# Designing a minibinder for a carrier domain

A phenylalanine lies on a helix of the target, a carrier domain-containing protein from Planctomycetaceae, amid a largely nonpolar surface bordered by acidic residues. An 86-residue minibinder meets this surface with its first two helices. All structures and outcomes here are computed rather than measured, so they may be mistaken.

Target sequence: MQKTEFLELLDELFDLQPGTVQATDDIQKIPGWGSLSFVGLIALIDEEYGVEISPTQILGSGQVNELITQIQTALTARQAA

Starting binder: SIERRIQLALWVQAFKALVKDFLRDKGILSPKTHRRYYQALQIVLKRIRALSQEEYEIYSAFKIEYDPEKGKLYIEPTGEQMALLQ

Predicted complex (target, then binder):
């Protein structure tokens, strides 16, 4: 998983210019956060990385960094199986 | 389990929020955004079905139709369904 590539995917999901979303941003404060982007984020992670991040995990992540860590952990656990 | 029930509740809340947000904003939404709402609703209904057939039957009963030629989503809740949305 490339961190920079994930941030670019978030820019697109939230309809922002490339380079806008930073790893230190609070997910729920990113412009465009709402019901549509919430569901879209879960779908994006599933489609790009093949992992299911739960609604609880999304809502419990503060910064984008924390979400990235959860995705990386899920990828590692899947590959170790 | 408690985690399964929390997940179900959050997916049901996501369904309700999508419908309410769409109905509030539909007069100004682009065809791209209509399609995004339709796709999001399909994802949420699939996730609800995986967790509870009973809840799925409640929320899949909403009249949700998508016209790909016009790029328009139509949602027509009944009065009882409006009460579910709160």
């Amino acid at each position: 998983m490339q961190k920079t590539e994930f941030l670019e995917l978030l820019d697109e999901l939230f309809d922002l210019q490339p380079g806008t979303v930073q790893a230190t941003d609070d997910i729920q404060k990113i412009p465009g956060w709402g019901s549509l982007s919430f569901v879209g984020l879960i779908a994006l992670i599933d489609e790009e990385y093949g992992v299911e991040i739960s609604p609880t995990q999304i809502l419990g992540s503060g910064q984008v960094n924390e979400l990235i860590t959860q995705i990386q952990t899920a990828l590692t656990a899947r590959q170790a199986a | 389990s408690i985690e399964r029930r929390i997940q179900l509740a959050l997916w049901v809340q996501a369904f309700k929020a999508l419908v309410k947000d769409f109905l509030r904003d539909k007069g100004i939404l682009s065809p791209k955004t209509h399609r995004r709402y339709y796709q999001a609703l399909q994802i949420v209904l699939k996730r609800i079905r995986a967790l509870s057939q009973e809840e799925y039957e409640i929320y899949s009963a909403f009249k949700i139709e998508y016209d790909p030629e016009k790029g328009k989503l139509y949602i027509e809740p009944t009065g009882e369904q409006m009460a579910l949305l709160q």

Each variant is made from, and compared with, the reference: the best design so far, initially the starting binder. Substitutions always refer to the binder, and are kept only when a variant becomes the new reference.

## Around target Leu36

What does Y37L do in helix 2?

Result: It is predicted to be deleterious. Tyrosine and leucine both rest against target Leu36, so the contacts alone do not explain the difference.

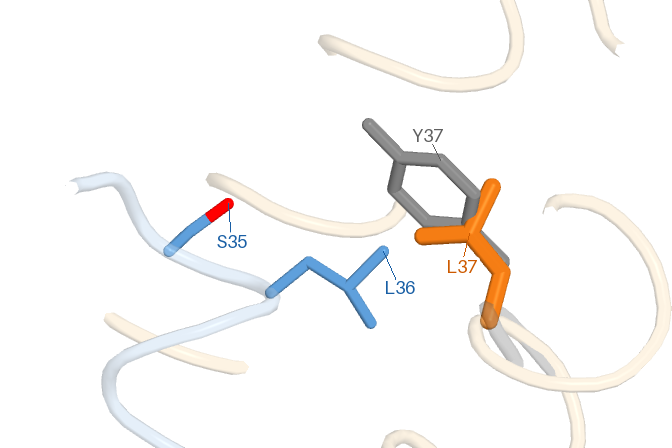
Y37L beside target Ser35 and Leu36, with the old side chain gray, the new one orange and target residues blue. Each close-up shows one of several predicted models, with close polar atoms joined by dashes; only those that persist from model to model count as bonds in the text.

How does L18W fare in helix 1?

Result: The modelled interaction gets much weaker. Binder Leu18 lies against target Ser35 and Leu36, whereas the variant cannot be placed reliably. Tryptophan's ring system may be too bulky here.

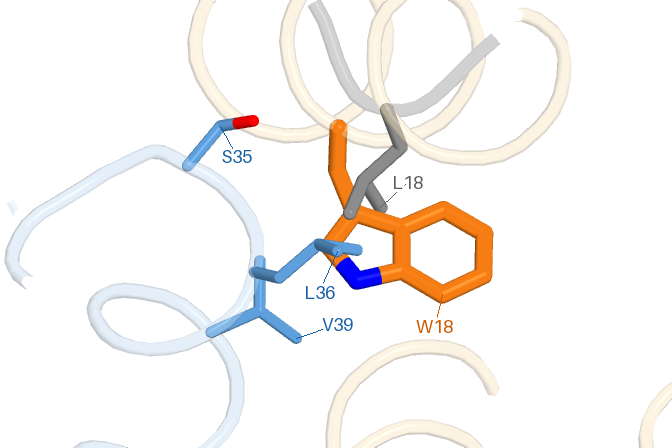
L18W with target Ser35, Leu36 and Val39.

## The patch around target Thr56

What happens when Q7N shortens a side chain in helix 1?

Result: The change is predicted to be beneficial. Binder Gln7 hydrogen-bonds to target Thr56. Asn7 does too, but also bonds to that residue's backbone and nestles against target Pro55 and Thr56, while binder Ile6 gains contact with Thr56. The shorter amide probably lets the helix sit closer. Q7N is carried forward in the new reference.

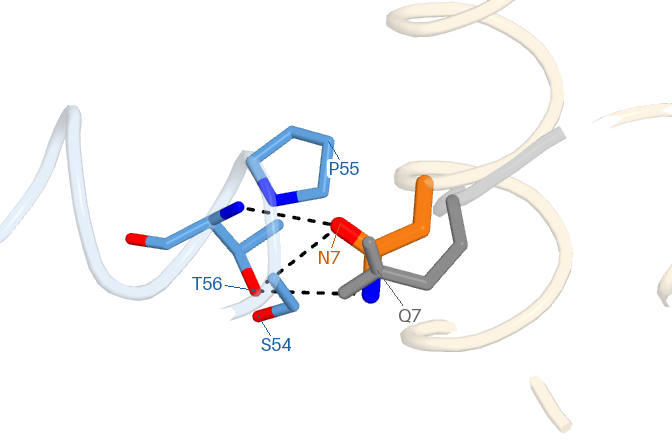
Q7N with target Ser54, Pro55 and Thr56.

What about L10N, one turn along?

Result: It is computed to be strongly unfavorable. Binder Leu10 covers target Pro55, Thr56 and Leu59, and with asparagine no dependable arrangement emerges. A polar amide is probably costly to bury against this mostly nonpolar patch.

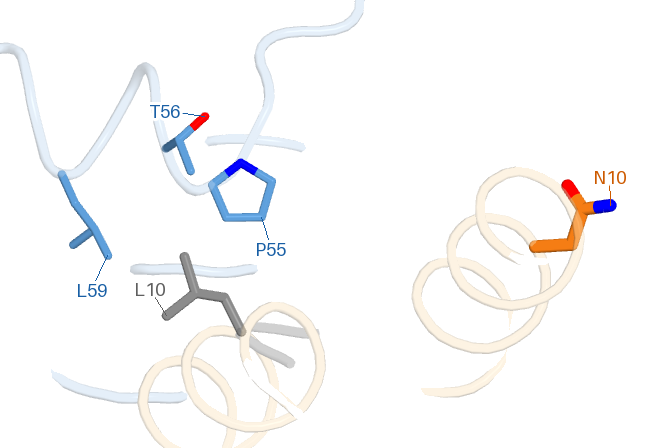
L10N laid onto the reference's pose, near target Pro55, Thr56 and Leu59.

How does L10I+A40Y, spanning both helices, perform?

Result: The pair is predicted to be highly deleterious. Binder Ile10 trades target Thr56 for Phe38. Binder Ala40 touches only target Val39, while Tyr40 also reaches Leu36 and Gly40. However, binder Asn7, Ala14 and Ile43 lose contact with target Pro55, Phe38 and Val39, respectively, suggesting that the helices shift. This variant alone cannot apportion the blame.

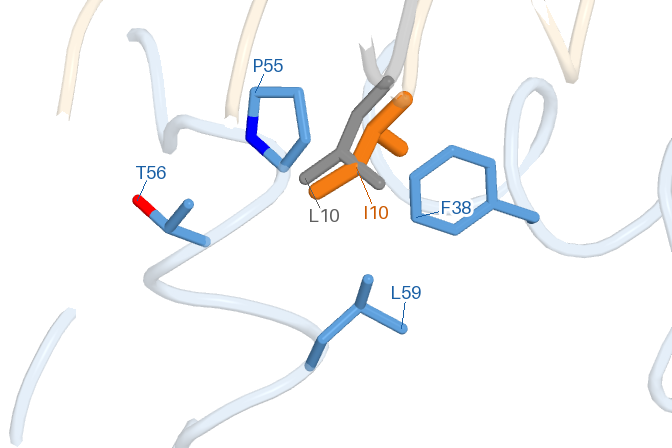
L10I with target Phe38, Pro55, Thr56 and Leu59.

What follows from I6Y+D21Q, toward opposite ends of helix 1?

Result: The modelled interaction weakens sharply. In the reference, binder Ile6 touches target Thr56 and binder Asp21 hydrogen-bonds to target Ser35. The variant's placement is uncertain, and either the added bulk or the altered hydrogen-bonding group could be responsible.

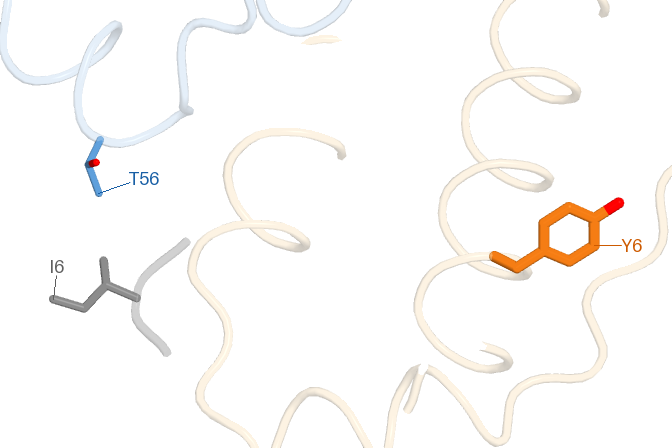
I6Y overlaid on the reference's pose, beside target Thr56.

## Between target Asp46 and Pro55

What is the effect of R47I in helix 2?

Result: It is computed to be very unfavorable. Binder Arg47 forms a salt bridge with target Asp46 and leans on Glu52, while the isoleucine variant has no convincing docked position. A short, nonpolar side chain seems poorly matched to this acidic edge.

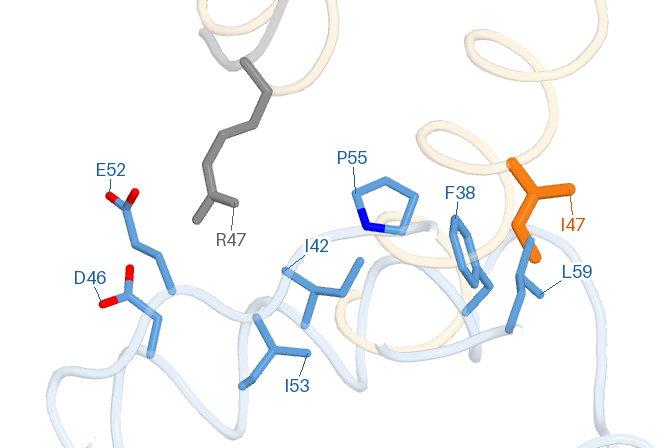
R47I laid onto the reference's pose, with target Phe38, Ile42, Asp46, Glu52, Pro55 and their neighbors.

What does L10I do by itself?

Result: It is predicted to be deleterious. Binder Ile10 keeps leucine's partners and adds target Phe38, but binder Ile6 and Asn7 stop packing against target Thr56, and Asn7 loses its hydrogen bond to that residue's backbone. Branching close to the helix backbone may disturb these neighbors. The loss is smaller than with L10I+A40Y, implying that Tyr40 adds harm in that pair.

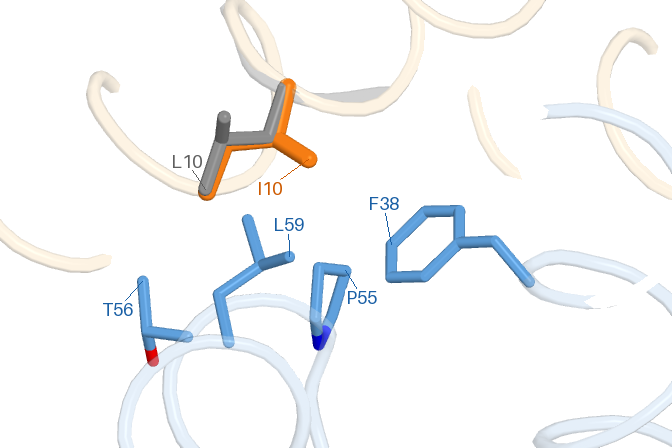
L10I among target Phe38, Pro55, Thr56 and Leu59.

How does the neighboring substitution W11L fare?

Result: It is predicted to be roughly neutral, and the reference stays. Binder Trp11 spans target Ile42 and Pro55, whereas leucine reaches only Pro55. Binder Val44 leaves target Val39, and binder Arg47 exchanges its salt bridge to target Asp46 for a hydrogen bond to the backbone of target Ile53, which may offset the losses.

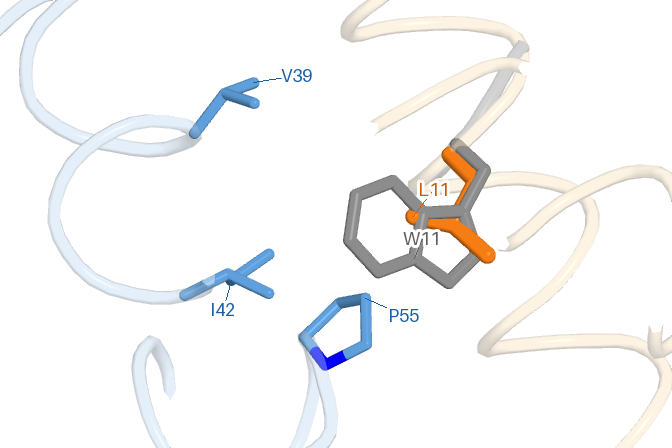
W11L with target Val39, Ile42 and Pro55.

## From target Asp15 across Val39

What happens with R36Q in helix 2?

Result: The modelled interaction becomes far weaker. Binder Arg36 hydrogen-bonds to the backbone of target Leu13, pairs with Asp15 and lies along target Leu36. With glutamine, the complex is not reliably defined, plausibly because the side chain lacks both charge and reach.

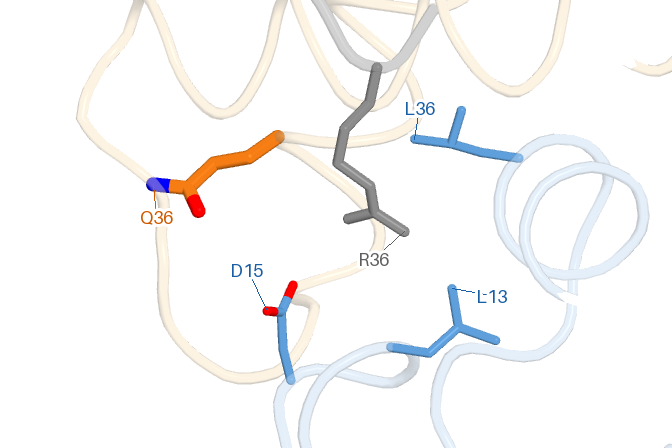
R36Q superimposed on the reference's pose, near target Leu13, Asp15 and Leu36.

What does A40I+V44I do on successive turns of helix 2?

Result: The combination is computed to be strongly unfavorable. Both positions still touch target Val39, binder Trp11 joins them, and Ile40 adds target Leu36. Yet binder Ala14 leaves target Phe38, binder Asp21 loses its hydrogen bond to target Ser35, and binder Arg36 loses its salt bridge to target Asp15. Extra central bulk may wedge the surfaces apart.

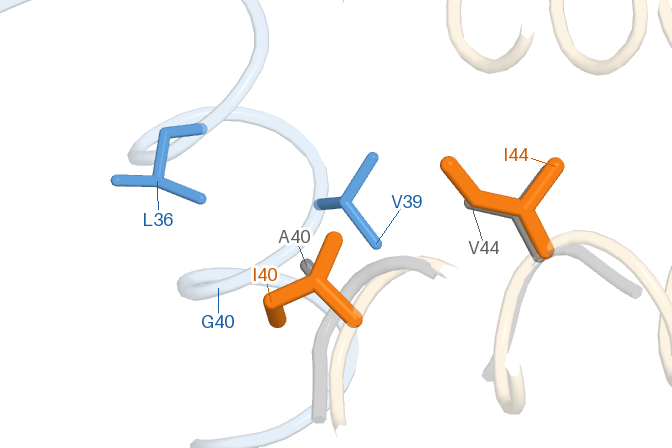
A40I+V44I with target Leu36, Val39 and Gly40.

What comes of L18E+R36K, with one substitution in each helix?

Result: Together they are predicted to be severely deleterious. In the reference, binder Leu18 rests on target Ser35 and Leu36, and binder Arg36 engages target Leu13, Asp15 and Leu36. The variant has no trustworthy position on the target. Glutamate brings a charge to a partly nonpolar contact, while lysine stays positive but lacks arginine's broad hydrogen-bonding tip. Either change, or both, could account for the loss.

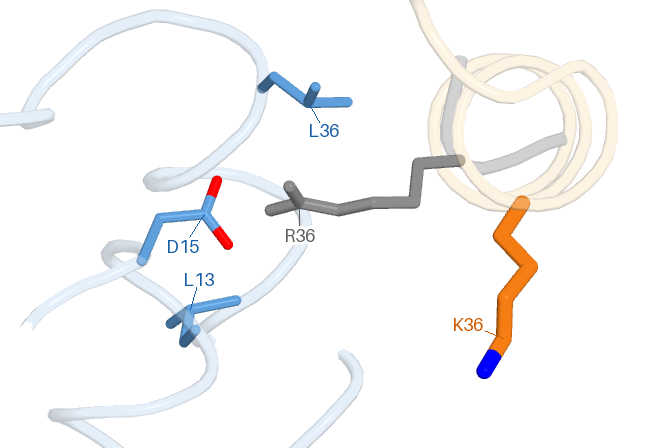
R36K laid onto the reference's pose, near target Leu13, Asp15 and Leu36.

How does A17H in helix 1 compare?

Result: A deleterious effect is predicted. Binder Ala17 only grazes target Ser35, while histidine hydrogen-bonds to it. The new bond may not repay the cost of accommodating a larger polar group.

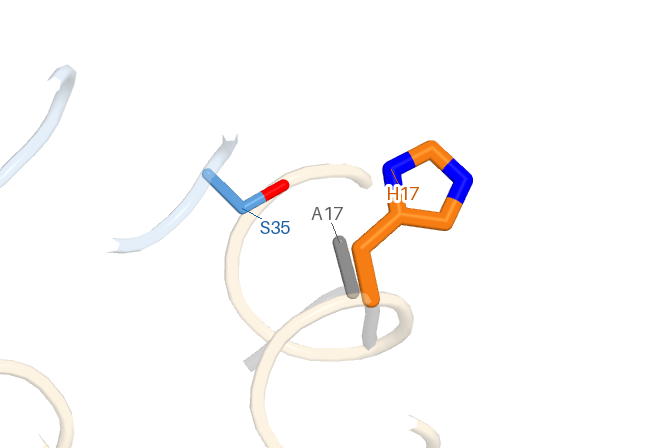
A17H beside target Ser35.

What does F22H+I43F do, changing both helices at once?

Result: The modelled interaction gets stronger. At binder position 22 in helix 1, neither phenylalanine nor histidine makes lasting contact with the target. In helix 2, binder Ile43 touches target Val39, whereas Phe43 lies across target Ile42, Ala43 and Asp46. The ring's wider coverage is a plausible source of the gain, but neither substitution is tested alone, so the credit cannot be assigned. Both join Q7N in the new reference.

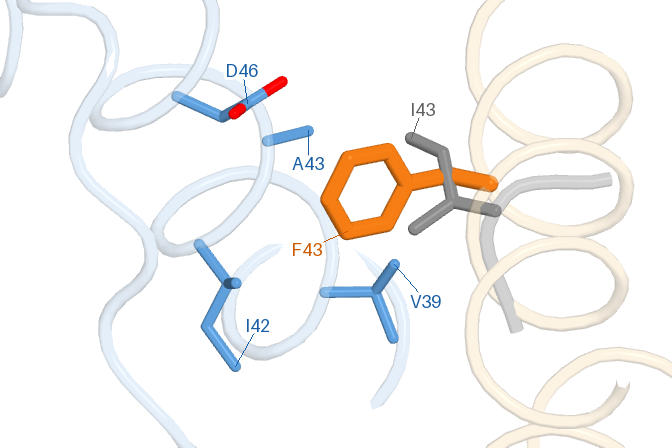
I43F with target Val39, Ile42, Ala43 and Asp46.

## The acidic edges and target Thr56

How does L10Y+R47Y, which puts a tyrosine in each helix, perform?

Result: It is computed to be unfavorable. Binder Tyr10 keeps leucine's contacts with target Pro55, Thr56 and Leu59, though binder Asn7 comes away from Pro55. In this reference, binder Arg47 forms salt bridges with both target Asp46 and Glu52, while Tyr47 merely brushes Glu52. Losing those charge pairs is a likely cost, but crowding at position 10 could also contribute.

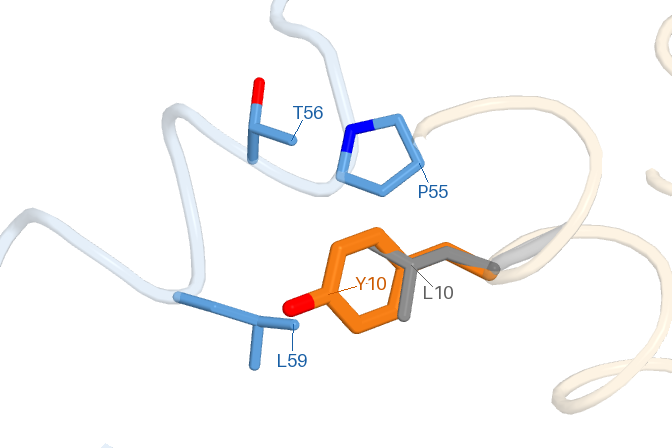
L10Y with target Pro55, Thr56 and Leu59.

What is the effect of K32Y in helix 2?

Result: It is predicted to be strongly deleterious. Binder Lys32 forms a salt bridge with target Asp15, and tyrosine finds no consistent partner. Although binder Leu18 gains target Val39, binder Arg47 loses its salt bridge to target Asp46 and its packing against Glu52. The charge pair at one edge may help align the rest of the interface.

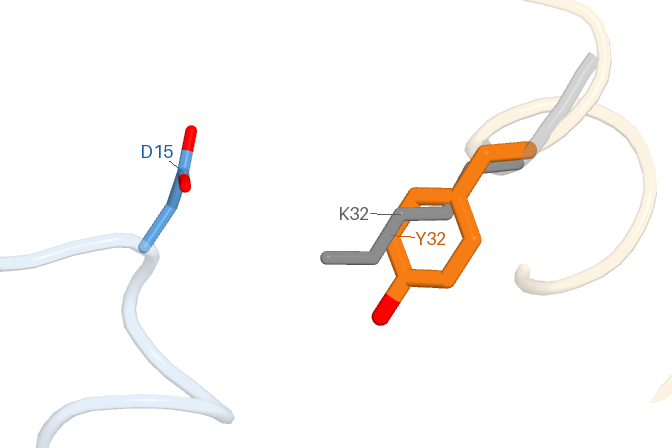
K32Y beside target Asp15.

What about E3A, near the start of helix 1?

Result: The modelled interaction gets much weaker. Binder Glu3 only skims target Thr56, and alanine makes no persistent contact. Binder Leu18 and Leu73 pick up target Val39 and Leu59, respectively, while binder Arg47 loses its salt bridge to target Asp46 and its packing against Glu52. The slight contact of Glu3 does not explain so large an effect, which may arise indirectly through the way the helices sit.

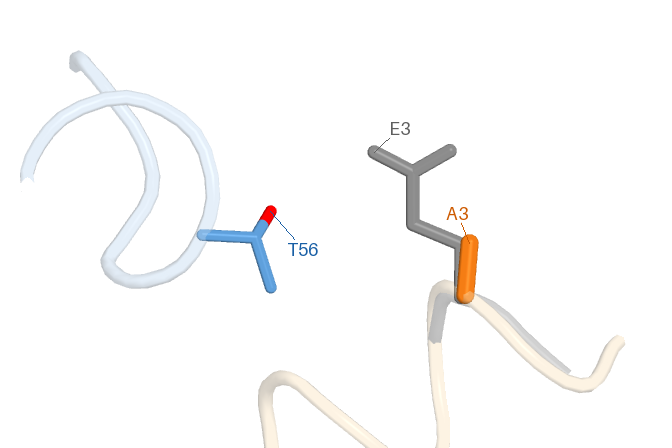
E3A near target Thr56.

What happens with E3F+R36Q?

Result: The pair is computed to be highly unfavorable. It replaces binder Glu3, at the fringe of target Thr56, and binder Arg36, the partner of target Leu13, Asp15 and Leu36, and the resulting arrangement is uncertain. R36Q alone causes a large predicted loss in an earlier reference, so it may suffice here, leaving the effect of Phe3 unknown.

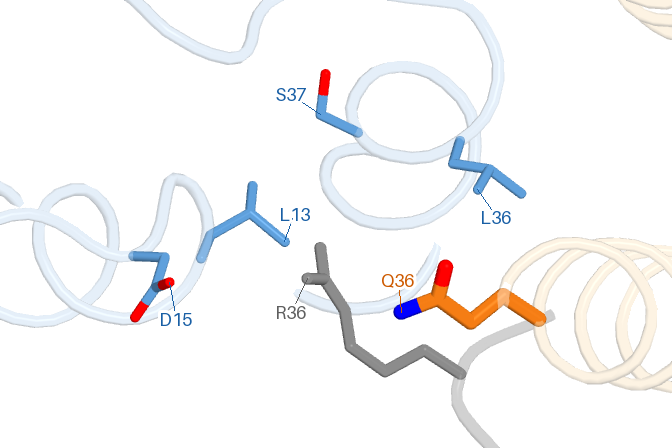
R36Q with target Leu13, Asp15, Leu36 and Ser37.

## The whole interface

The best design overall is Q7N+F22H+I43F. Its interface is predicted with confidence, and its modelled interaction is far stronger than that of the starting binder.

Final binder: SIERRINLALWVQAFKALVKDHLRDKGILSPKTHRRYYQALQFVLKRIRALSQEEYEIYSAFKIEYDPEKGKLYIEPTGEQMALLQ

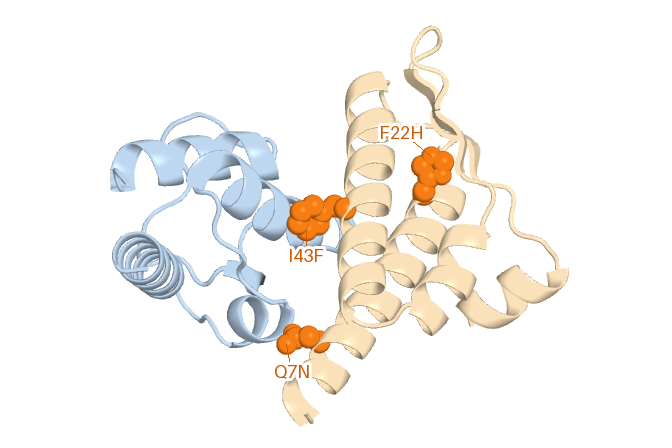
The final complex, with the target pale blue, the binder pale orange and the side chains changed by Q7N+F22H+I43F as orange spheres.

The predictions favor a closely fitted nonpolar center. Binder Leu10 covers target Pro55, Thr56 and Leu59, and binder Leu18 and Tyr37 meet target Leu36. Small side chains fill the middle, with binder Ala14 against target Phe38 and binder Ala40 and Val44 against target Val39. Position 11 accepts tryptophan or leucine. A phenylalanine at binder position 43, reaching target Ile42 and Ala43, is favored at least in the company of His22.

Around that center, the predictions favor specific polar partners. The short amide of binder Asn7 hydrogen-bonds to target Thr56 and its backbone, and binder Asp21 pairs with target Ser35. Long, positive side chains suit the acidic edges: binder Lys32 and Arg36 face target Asp15, and binder Arg47 faces target Asp46 and Glu52. Binder Glu3 is preferred to alanine despite its marginal contact.

The predictions argue against removing those charges, making position 10 polar or branched near the backbone, and adding bulk at positions 17, 18 or 40. An extra local contact is not expected to be enough by itself, since several variants gain one and still fare worse.